# Tuning a nanobody against a Rhodococcus MarR regulator

The target is a MarR family winged helix-turn-helix transcriptional regulator from Rhodococcus, possibly just one domain of it.

Target sequence: MQLLDIHHRLGLEHRTLTRTIDSALRRHGLTHAKFEILDALVSATTAMAIVPLATKLQRHWTTTSSTVERLEAQGLVTRNKNPDNRRQSLVETTARGRAVYSAAQQSLLTLIESP

Starting nanobody: QVQLVESGGGLVQAGGSLRLSCAASRSTIRDFVIGWYRQAPGKQRELVADIDSNGRTGYADSVKGRFTIARDNAKNTAYLQMNSLKPEDTAVYYCNALNENNVDEELWGQGTQVTVSS

A model of the two together, with the target as the first chain:
Amino acid sequence: MQLLDIHHRLGLEHRTLTRTIDSALRRHGLTHAKFEILDALVSATTAMAIVPLATKLQRHWTTTSSTVERLEAQGLVTRNKNPDNRRQSLVETTARGRAVYSAAQQSLLTLIESP
Amino acid sequence: QVQLVESGGGLVQAGGSLRLSCAASRSTIRDFVIGWYRQAPGKQRELVADIDSNGRTGYADSVKGRFTIARDNAKNTAYLQMNSLKPEDTAVYYCNALNENNVDEELWGQGTQVTVSS
């Protein structure tokens, strides 16, 4: 009885939070998936190949590759060939990508501080 | 209005050099990310090089070691030094400025043609 009530409340809070986060990210041209990739790349401080990046995010590499492709189209990341393995691409943030990431991160921090 | 003005494009032989300039009018570039983009006919616009307000630079693989981006905040100008030019570098080059403190503030130049002949 109490466990079902707690589970329901967590579900309502989760959906509300997800909606709020998505709205804040959308203002910056980002989805949750795009933001996660930018966050991982900024945290890594080095270029990452697709498979290690996907592993870090606990996502399938094809989904990660597709999201990286969309980020590259926005000019937020670059993909360059690994000089030690030309069949592998390394992903890195651009200066624009870091600026957009910082603005998005600040928007999310403002939500935490607001209510 | 505030504008970015590119200069320094033109026709050059393969192996030659050009220096592109991007000057901002009526606004400082101090807090801006400056990027050079290029677009060849039938292709998508691509990032060539960028530099943030702290001077951190990035380059596309196709230009690393040949191109150098720099900024001179006192002159309100950014530069792209292009050495060892190849025919595949032929494109319209665009300067872009993005305000790091307000990413909704973005400026584009009108573009300058670079043509590299064999």
């Amino acid at each position: 009885m109490q466990l079902l009530d707690i589970h329901h409340r967590l579900g309502l809070e989760h959906r509300t939070l997800t909606r709020t986060i998505d709205s804040a990210l959308r203002r910056h041209g980002l989805t949750h998936a795009k933001f996660e990739i930018l966050d991982a790349l900024v945290s890594a401080t080095t270029a990452m190949a697709i498979v290690p990046l996907a592993t870090k995010l606990q996502r399938h590499w094809t989904t990660t590759s597709s999201t990286v492709e969309r980020l590259e189209a926005q000019g937020l990341v670059t993909r360059n060939k690994n000089p030690d393995n030309r069949r592998q691409s390394l992903v890195e943030t651009t200066a624009r990508g870091r600026a957009v990431y910082s603005a998005a991160q600040q928007s999310l921090l403002t939500l935490i501080e607001s209510p | 209005q505030v504008q970015l003005v590119e200069s320094g494009g033109g026709l050059v032989q393969a192996g030659g050099s050009l220096r592109l300039s991007c000057a901002a009018s009526r606004s400082t570039i101090r807090d801006f990310v400056i990027g050079w983009y290029r677009q060849a006919p039938g292709k998508q616009r691509e990032l060539v090089a960028d530099i943030d307000s702290n001077g951190r630079t990035g380059y596309a693989d196709s230009v690393k070691g040949r191109f150098t981006i720099a900024r001179d905040n006192a002159k309100n100008t950014a530069y792209l030094q292009m050495n060892s030019l190849k025919p595949e570098d032929t494109a319209v080059y665009y300067c872009n400025a993005l305000n790091e403190n307000n990413v909704d503030e973005e400026l584009w130049g009108q573009g300058t043609q670079v043509t590299v002949s064999s």

The site centers on a target helix carrying Ala95, Arg96, Arg98, Ala99 and Ala103. Thr94 sits in the loop just before it, and Asn80 and Lys81 lie on a nearby strand. The binder meets the helix with all three CDR loops, while its framework contributes Tyr37 at target Arg96, Leu47 at Thr94, and Asp61 at Asn80 and Lys81. Numbering runs sequentially along each chain and follows no antibody scheme.

All structures and binding changes here are computed, not measured. Each mutant is built on, and compared with, the best design so far, which I'll call the working design.

## 1. E106D

Scoring E106D suggests better binding to the target. Binder Glu106, in CDR3, forms a salt bridge with target Arg96, and Asp106 keeps it. Since the contact is the same, it doesn't explain the gain, though a side chain one methylene shorter may have less freedom to lose on pairing. The swap goes into the working design.

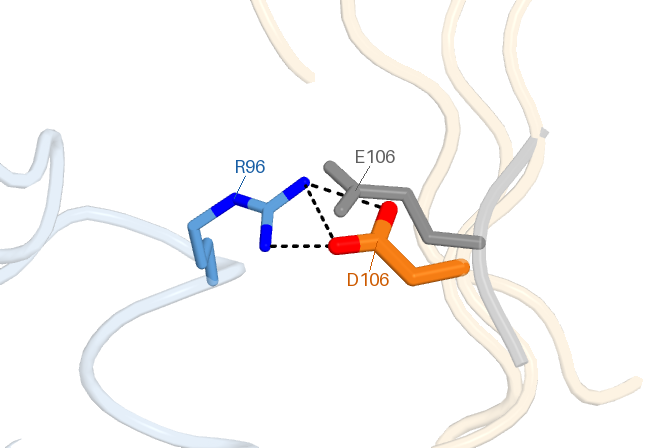
E106D beside target Arg96, with the old side chain in gray, the new one in orange and the target in blue. The close-ups each come from a single predicted structure, whose polar contacts are dashed; the description keeps to bonds found in a majority of the models.

## 2. L98R

Here is the call for L98R: predicted binding is sharply down. Binder Leu98, in CDR3, rests against target Arg96, but with arginine here the complex has no reliable pose. A plausible reason is that a neutral contact has become a positive charge next to another positive charge. Leu98 stays.

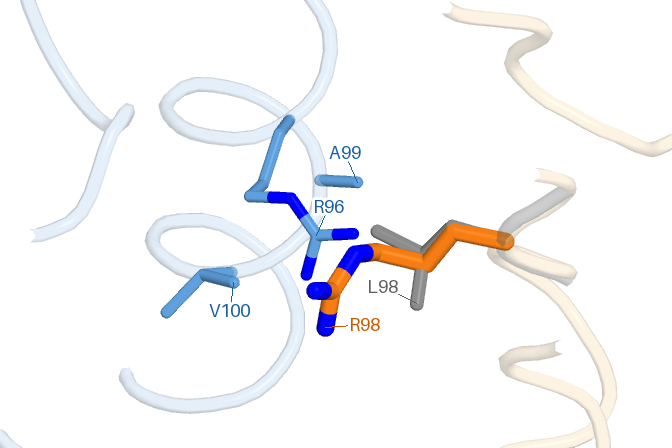
L98R laid onto the earlier design's pose, with target Arg96, Ala99 and Val100.

## 3. R56F

If R56F is applied to the binder, binding is expected to go down. Binder Arg56, in CDR2, looks like a liability because it sits close to the like-charged target Arg98, but it also packs against that residue. Phe56 removes the charge and makes no lasting contact. The long, flexible arginine may reach a surface that a rigid ring cannot, so the swap is dropped.

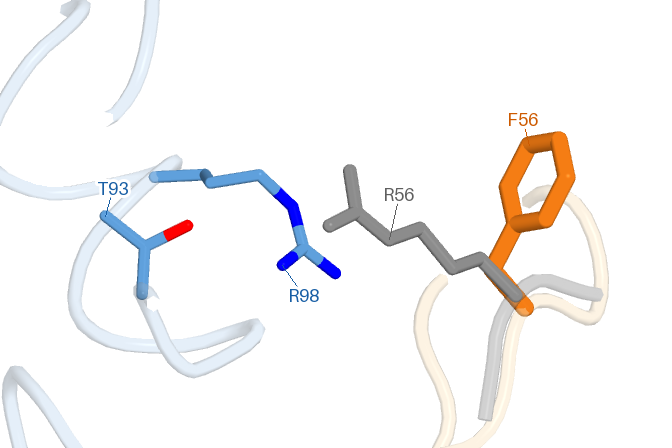
R56F with target Thr93 and Arg98.

## 4. V33K

The V33K mutant is classed as strongly affinity-reducing in the prediction. Binder Val33, in CDR1, sits against target Ala95, a small hydrophobic contact. With lysine, no dependable binding arrangement emerges. Its length and positive charge both seem ill-suited to a spot near target Arg96 and Arg98. Val33 is kept.

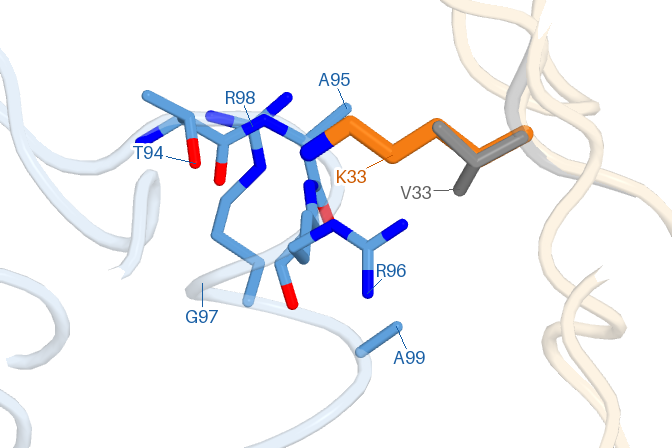
V33K overlaid on the earlier design's pose, with the target stretch from Thr94 to Ala99.

## 5. D52F

Scoring D52F suggests much poorer binding. Binder Asp52, in CDR2, forms a salt bridge with target Arg98, whereas the phenylalanine mutant cannot be placed on the target with confidence. The swap removes a charge and adds bulk at once, and this mutant alone cannot tell us which matters more. It is not carried forward.

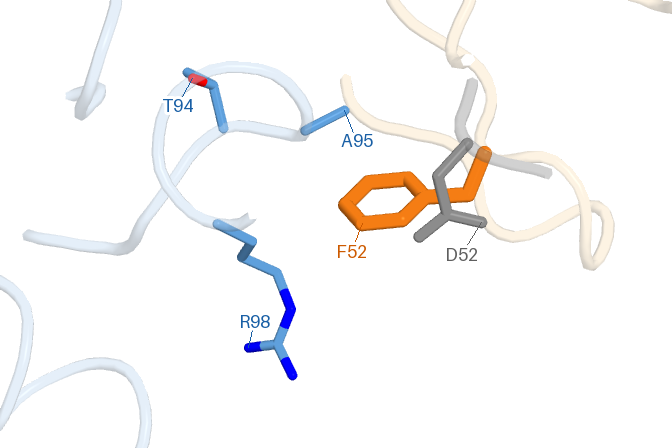
D52F with target Thr94, Ala95 and Arg98.

## 6. R56D

For R56D, the call is that predicted binding is down. On paper, replacing binder Arg56 with an acid turns repulsion from target Arg98 into attraction. In the model, Asp56 finds no steady partner. The binder also loses its Asp52 salt bridge to target Arg98 and its Tyr37 hydrogen bond to target Arg96.

Both replacements for Arg56 give up its packing, which suggests that this contact is worth more than the like charge costs. Arg56 stays.

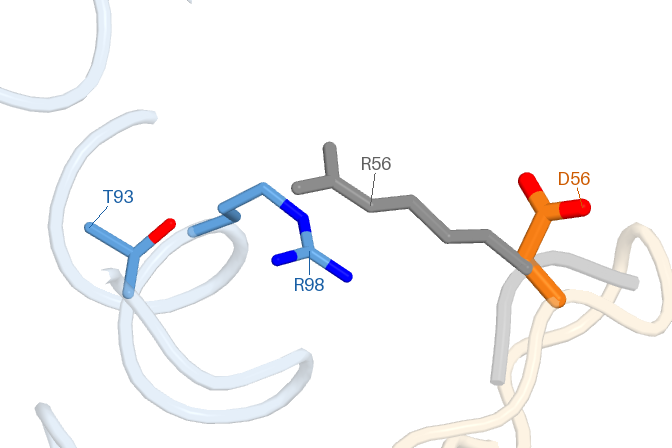
R56D with target Thr93 and Arg98.

## 7. L98I

With L98I in the binder, expect binding to go down. Isoleucine lies against target Arg96 just as leucine does, so the contacts offer no clear explanation. The two are isomers, but isoleucine branches closer to the backbone, which could subtly alter the fit or the shape of CDR3. The working design keeps leucine.

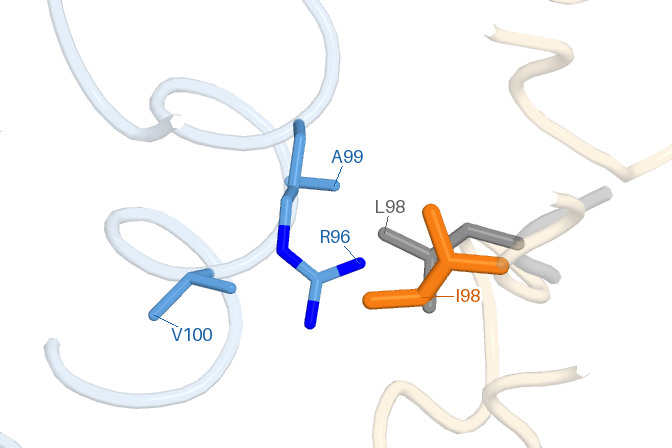
L98I with target Arg96, Ala99 and Val100.

## 8. D50S

D50S falls in the predicted affinity-reducing class, by a large margin. Binder Asp50, in CDR2, touches target Ala95 and hydrogen-bonds to its backbone. The serine mutant has no trustworthy pose.

Ala95 lies at the start of the helix, where backbone NH groups typically lack partners and welcome a carboxylate. Serine can hydrogen-bond too, but it is probably too short, and it carries no charge. Asp50 is retained.

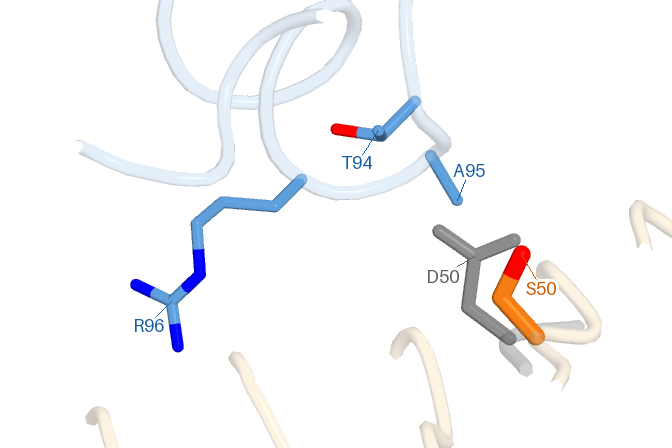
D50S with target Thr94, Ala95 and Arg96.

## 9. V33W

Scoring V33W points to far weaker binding. Tryptophan offers much more hydrophobic surface than binder Val33, yet the valine's contact with target Ala95 gives way to a complex with no well-defined pose. Lysine fares similarly, so limited room may be the common problem, regardless of charge. The swap is discarded.

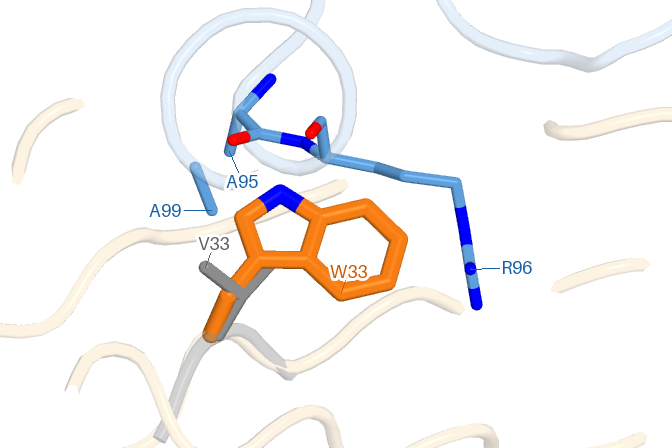
V33W placed on the earlier design's pose, with target Ala95, Arg96 and Ala99.

## 10. V33I

The call for V33I is that predicted binding is about flat. Isoleucine keeps valine's branched, nonpolar character and the same contact with target Ala95. The position seems to accept an extra carbon without rewarding it, while the much longer or bulkier side chains fit poorly. With no clear gain, Val33 remains.

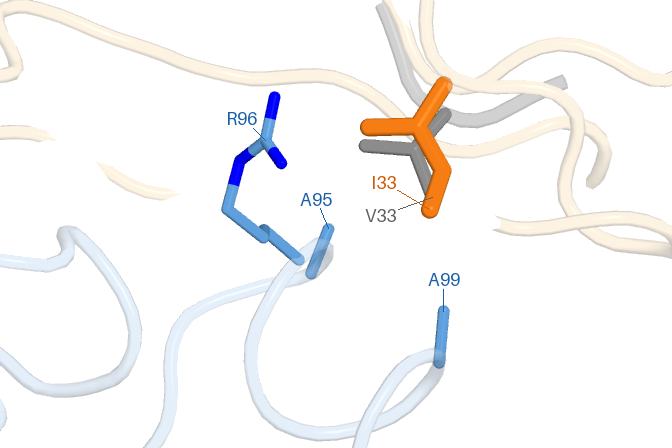
V33I with target Ala95, Arg96 and Ala99.

## 11. E100D

Apply E100D to the binder and binding is predicted to drop. Binder Glu100, in CDR3, only grazes target Ala99, and the same goes for Asp100. These contacts don't account for the loss. The chemical change is the same as in E106D, so shortening an acid evidently has to be judged position by position. Glu100 stays.

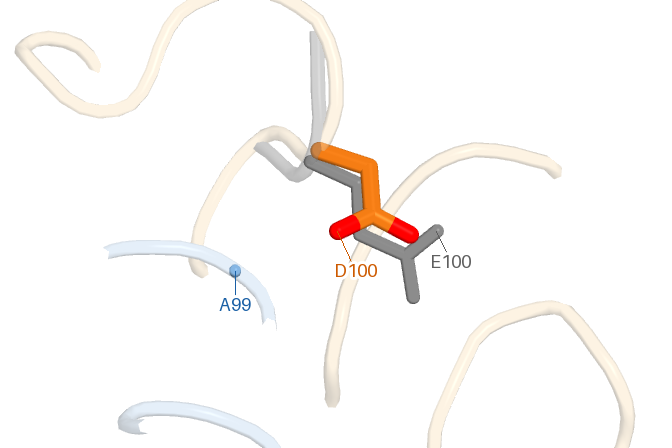
E100D with target Ala99.

## 12. D52N

The D52N mutant is classified as likely affinity-reducing. Asparagine is nearly the same size as binder Asp52 but neutral. The salt bridge with target Arg98 disappears, leaving only a glancing contact with target Ala95. Because shape changes so little, this is good evidence that the charge itself contributes. The swap is not kept.

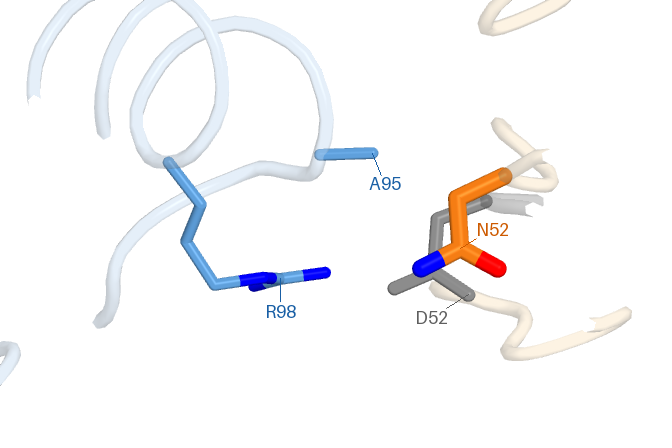
D52N with target Ala95 and Arg98.

## 13. V103S

Scoring V103S suggests a large loss of binding. Binder Val103, in CDR3, nestles against target Ala99 and Ala103, which lie a turn apart on the helix. Serine trades that packing for a hydrogen bond to target His28, and binder Tyr37 loses its hydrogen bond to target Arg96. The new polar contact appears to be poor compensation for uncovering a nonpolar patch. Val103 stays.

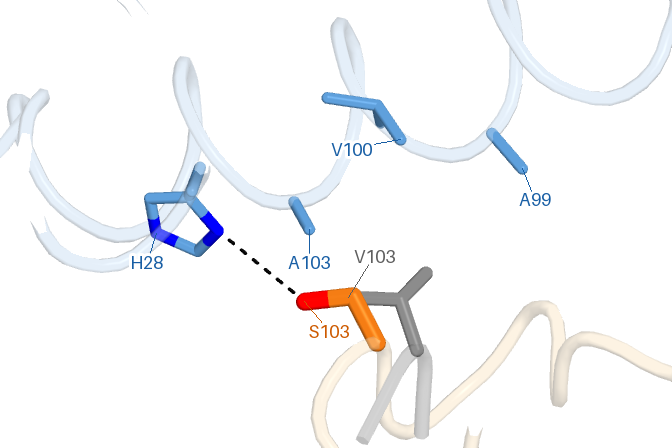
V103S with target His28, Ala99, Val100 and Ala103.

## 14. Y59W

Here is the call for Y59W: computed binding is roughly unchanged. Binder Tyr59, in CDR2, just brushes target Asn80, and the larger tryptophan does no more. This side chain probably sits too far toward the edge of the interface for extra aromatic surface to help. The working design keeps tyrosine.

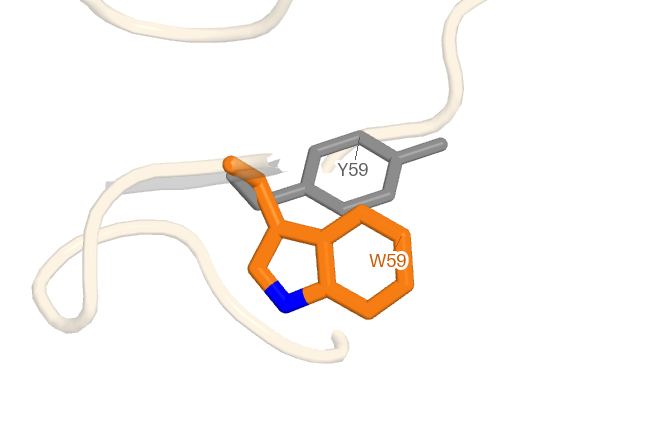
Y59W, with no target residue close enough to be drawn.

## 15. N96L

If the binder takes N96L, binding is expected to fall steeply. Binder Asn96, in CDR3, hydrogen-bonds to target Arg96. Leucine is similar in size but has no polar group, and it makes only marginal contact with the arginine. The hydrogen bond from binder Tyr37 to that arginine goes as well, suggesting that these polar contacts support one another. Asn96 is kept.

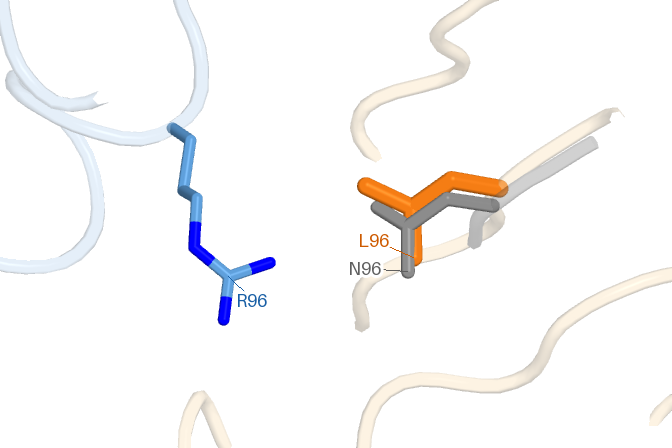
Binder swap N96L with target Arg96.

## 16. D52Y

The predicted classification for D52Y is strongly affinity-reducing. The salt bridge from binder Asp52 to target Arg98 is no longer possible, and the mutant settles into no convincing pose. Tyrosine adds a hydroxyl to the ring tried in D52F, but that apparently cannot stand in for a compact carboxylate. The swap is dropped.

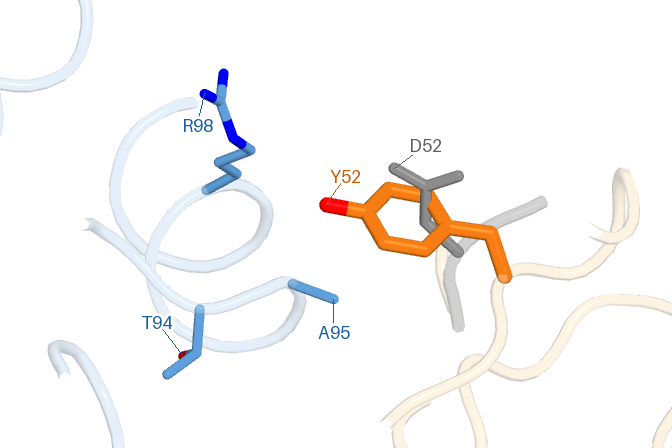
D52Y with target Thr94, Ala95 and Arg98.

## 17. D52G

Scoring D52G suggests much weaker binding. Glycine forfeits the binder's salt bridge to target Arg98 and scarcely reaches target Ala95. It adds no bulk, so crowding cannot be the whole story at this position. Every replacement lacks the charge, and asparagine, the closest in shape, costs least. Both charge and shape seem to count, and Asp52 stays.

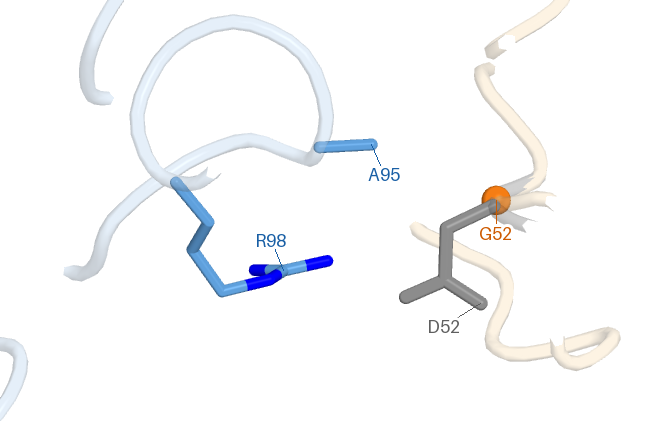
D52G with target Ala95 and Arg98.

## 18. G58S

The call for G58S is that predicted binding is up by a large margin. Binder Gly58, in CDR2, has no consistent contact with the target, whereas Ser58 packs against target Thr94. Binder Asp50 also gains a hydrogen bond to the backbone of target Arg96, alongside its bond to Ala95.

The small side chain may fill a gap and steady the binder, helping Asp50 sit better at the start of the helix. The swap joins the working design.

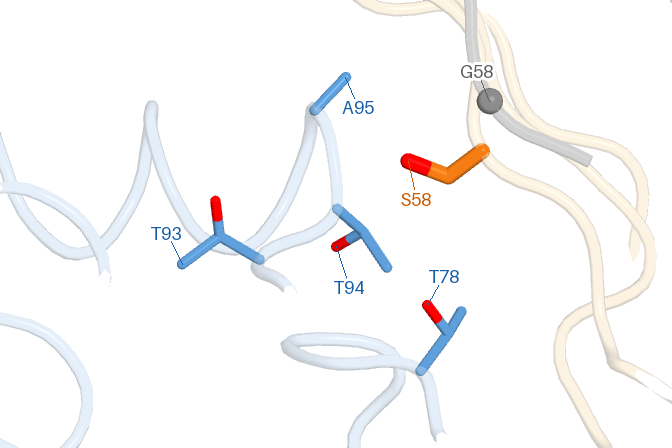
G58S with target Thr78, Thr93, Thr94 and Ala95.

## The resulting design

The best design overall is E106D+G58S. It is predicted to bind far better than the starting nanobody, and its interface is modelled with confidence. The binder's Tyr37 hydrogen bond to target Arg96 is not among its contacts, so that bond may be dispensable, even though several poorer mutants also lose it.

Final sequence: QVQLVESGGGLVQAGGSLRLSCAASRSTIRDFVIGWYRQAPGKQRELVADIDSNGRTSYADSVKGRFTIARDNAKNTAYLQMNSLKPEDTAVYYCNALNENNVDEDLWGQGTQVTVSS

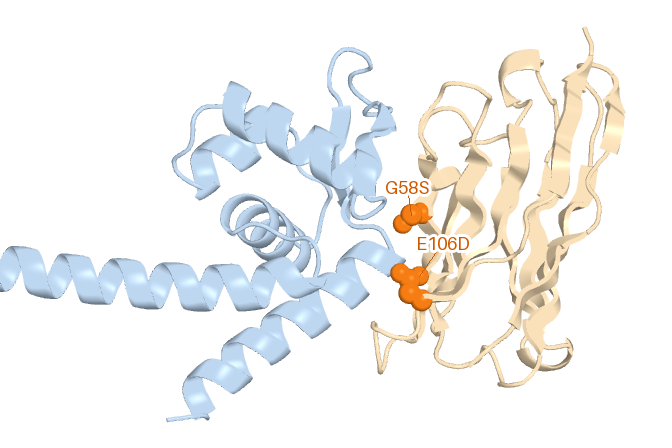
The whole final complex, with the target in pale blue, the binder in pale orange and the side chains that differ from the start as orange spheres.

## What this target wants from a binder

The predictions favor acidic and polar partners for the target's arginines. Target Arg96 is best served by binder Asp106 for the salt bridge, Asn96 for a hydrogen bond and Leu98 for packing. Target Arg98 pairs with binder Asp52, and binder Arg56 is favored over phenylalanine or aspartate despite its charge.

At the start of the target helix, the models favor binder Asp50 bonding to the backbone, with a small serine at binder position 58 against target Thr94. The helix's alanines suit compact nonpolar side chains: valine or isoleucine at binder position 33, and valine at 103. Binder Leu47 and Asp61 keep their contacts from start to finish, but no mutant tests them.

The same predictions argue against long or bulky residues at binder position 33, a positive charge at 98, and removing the acids at 50 or 52. They also disfavor leucine at binder position 96 and serine at 103. Even conservative swaps need checking, since L98I and E100D both lower predicted binding with no evident change in contacts.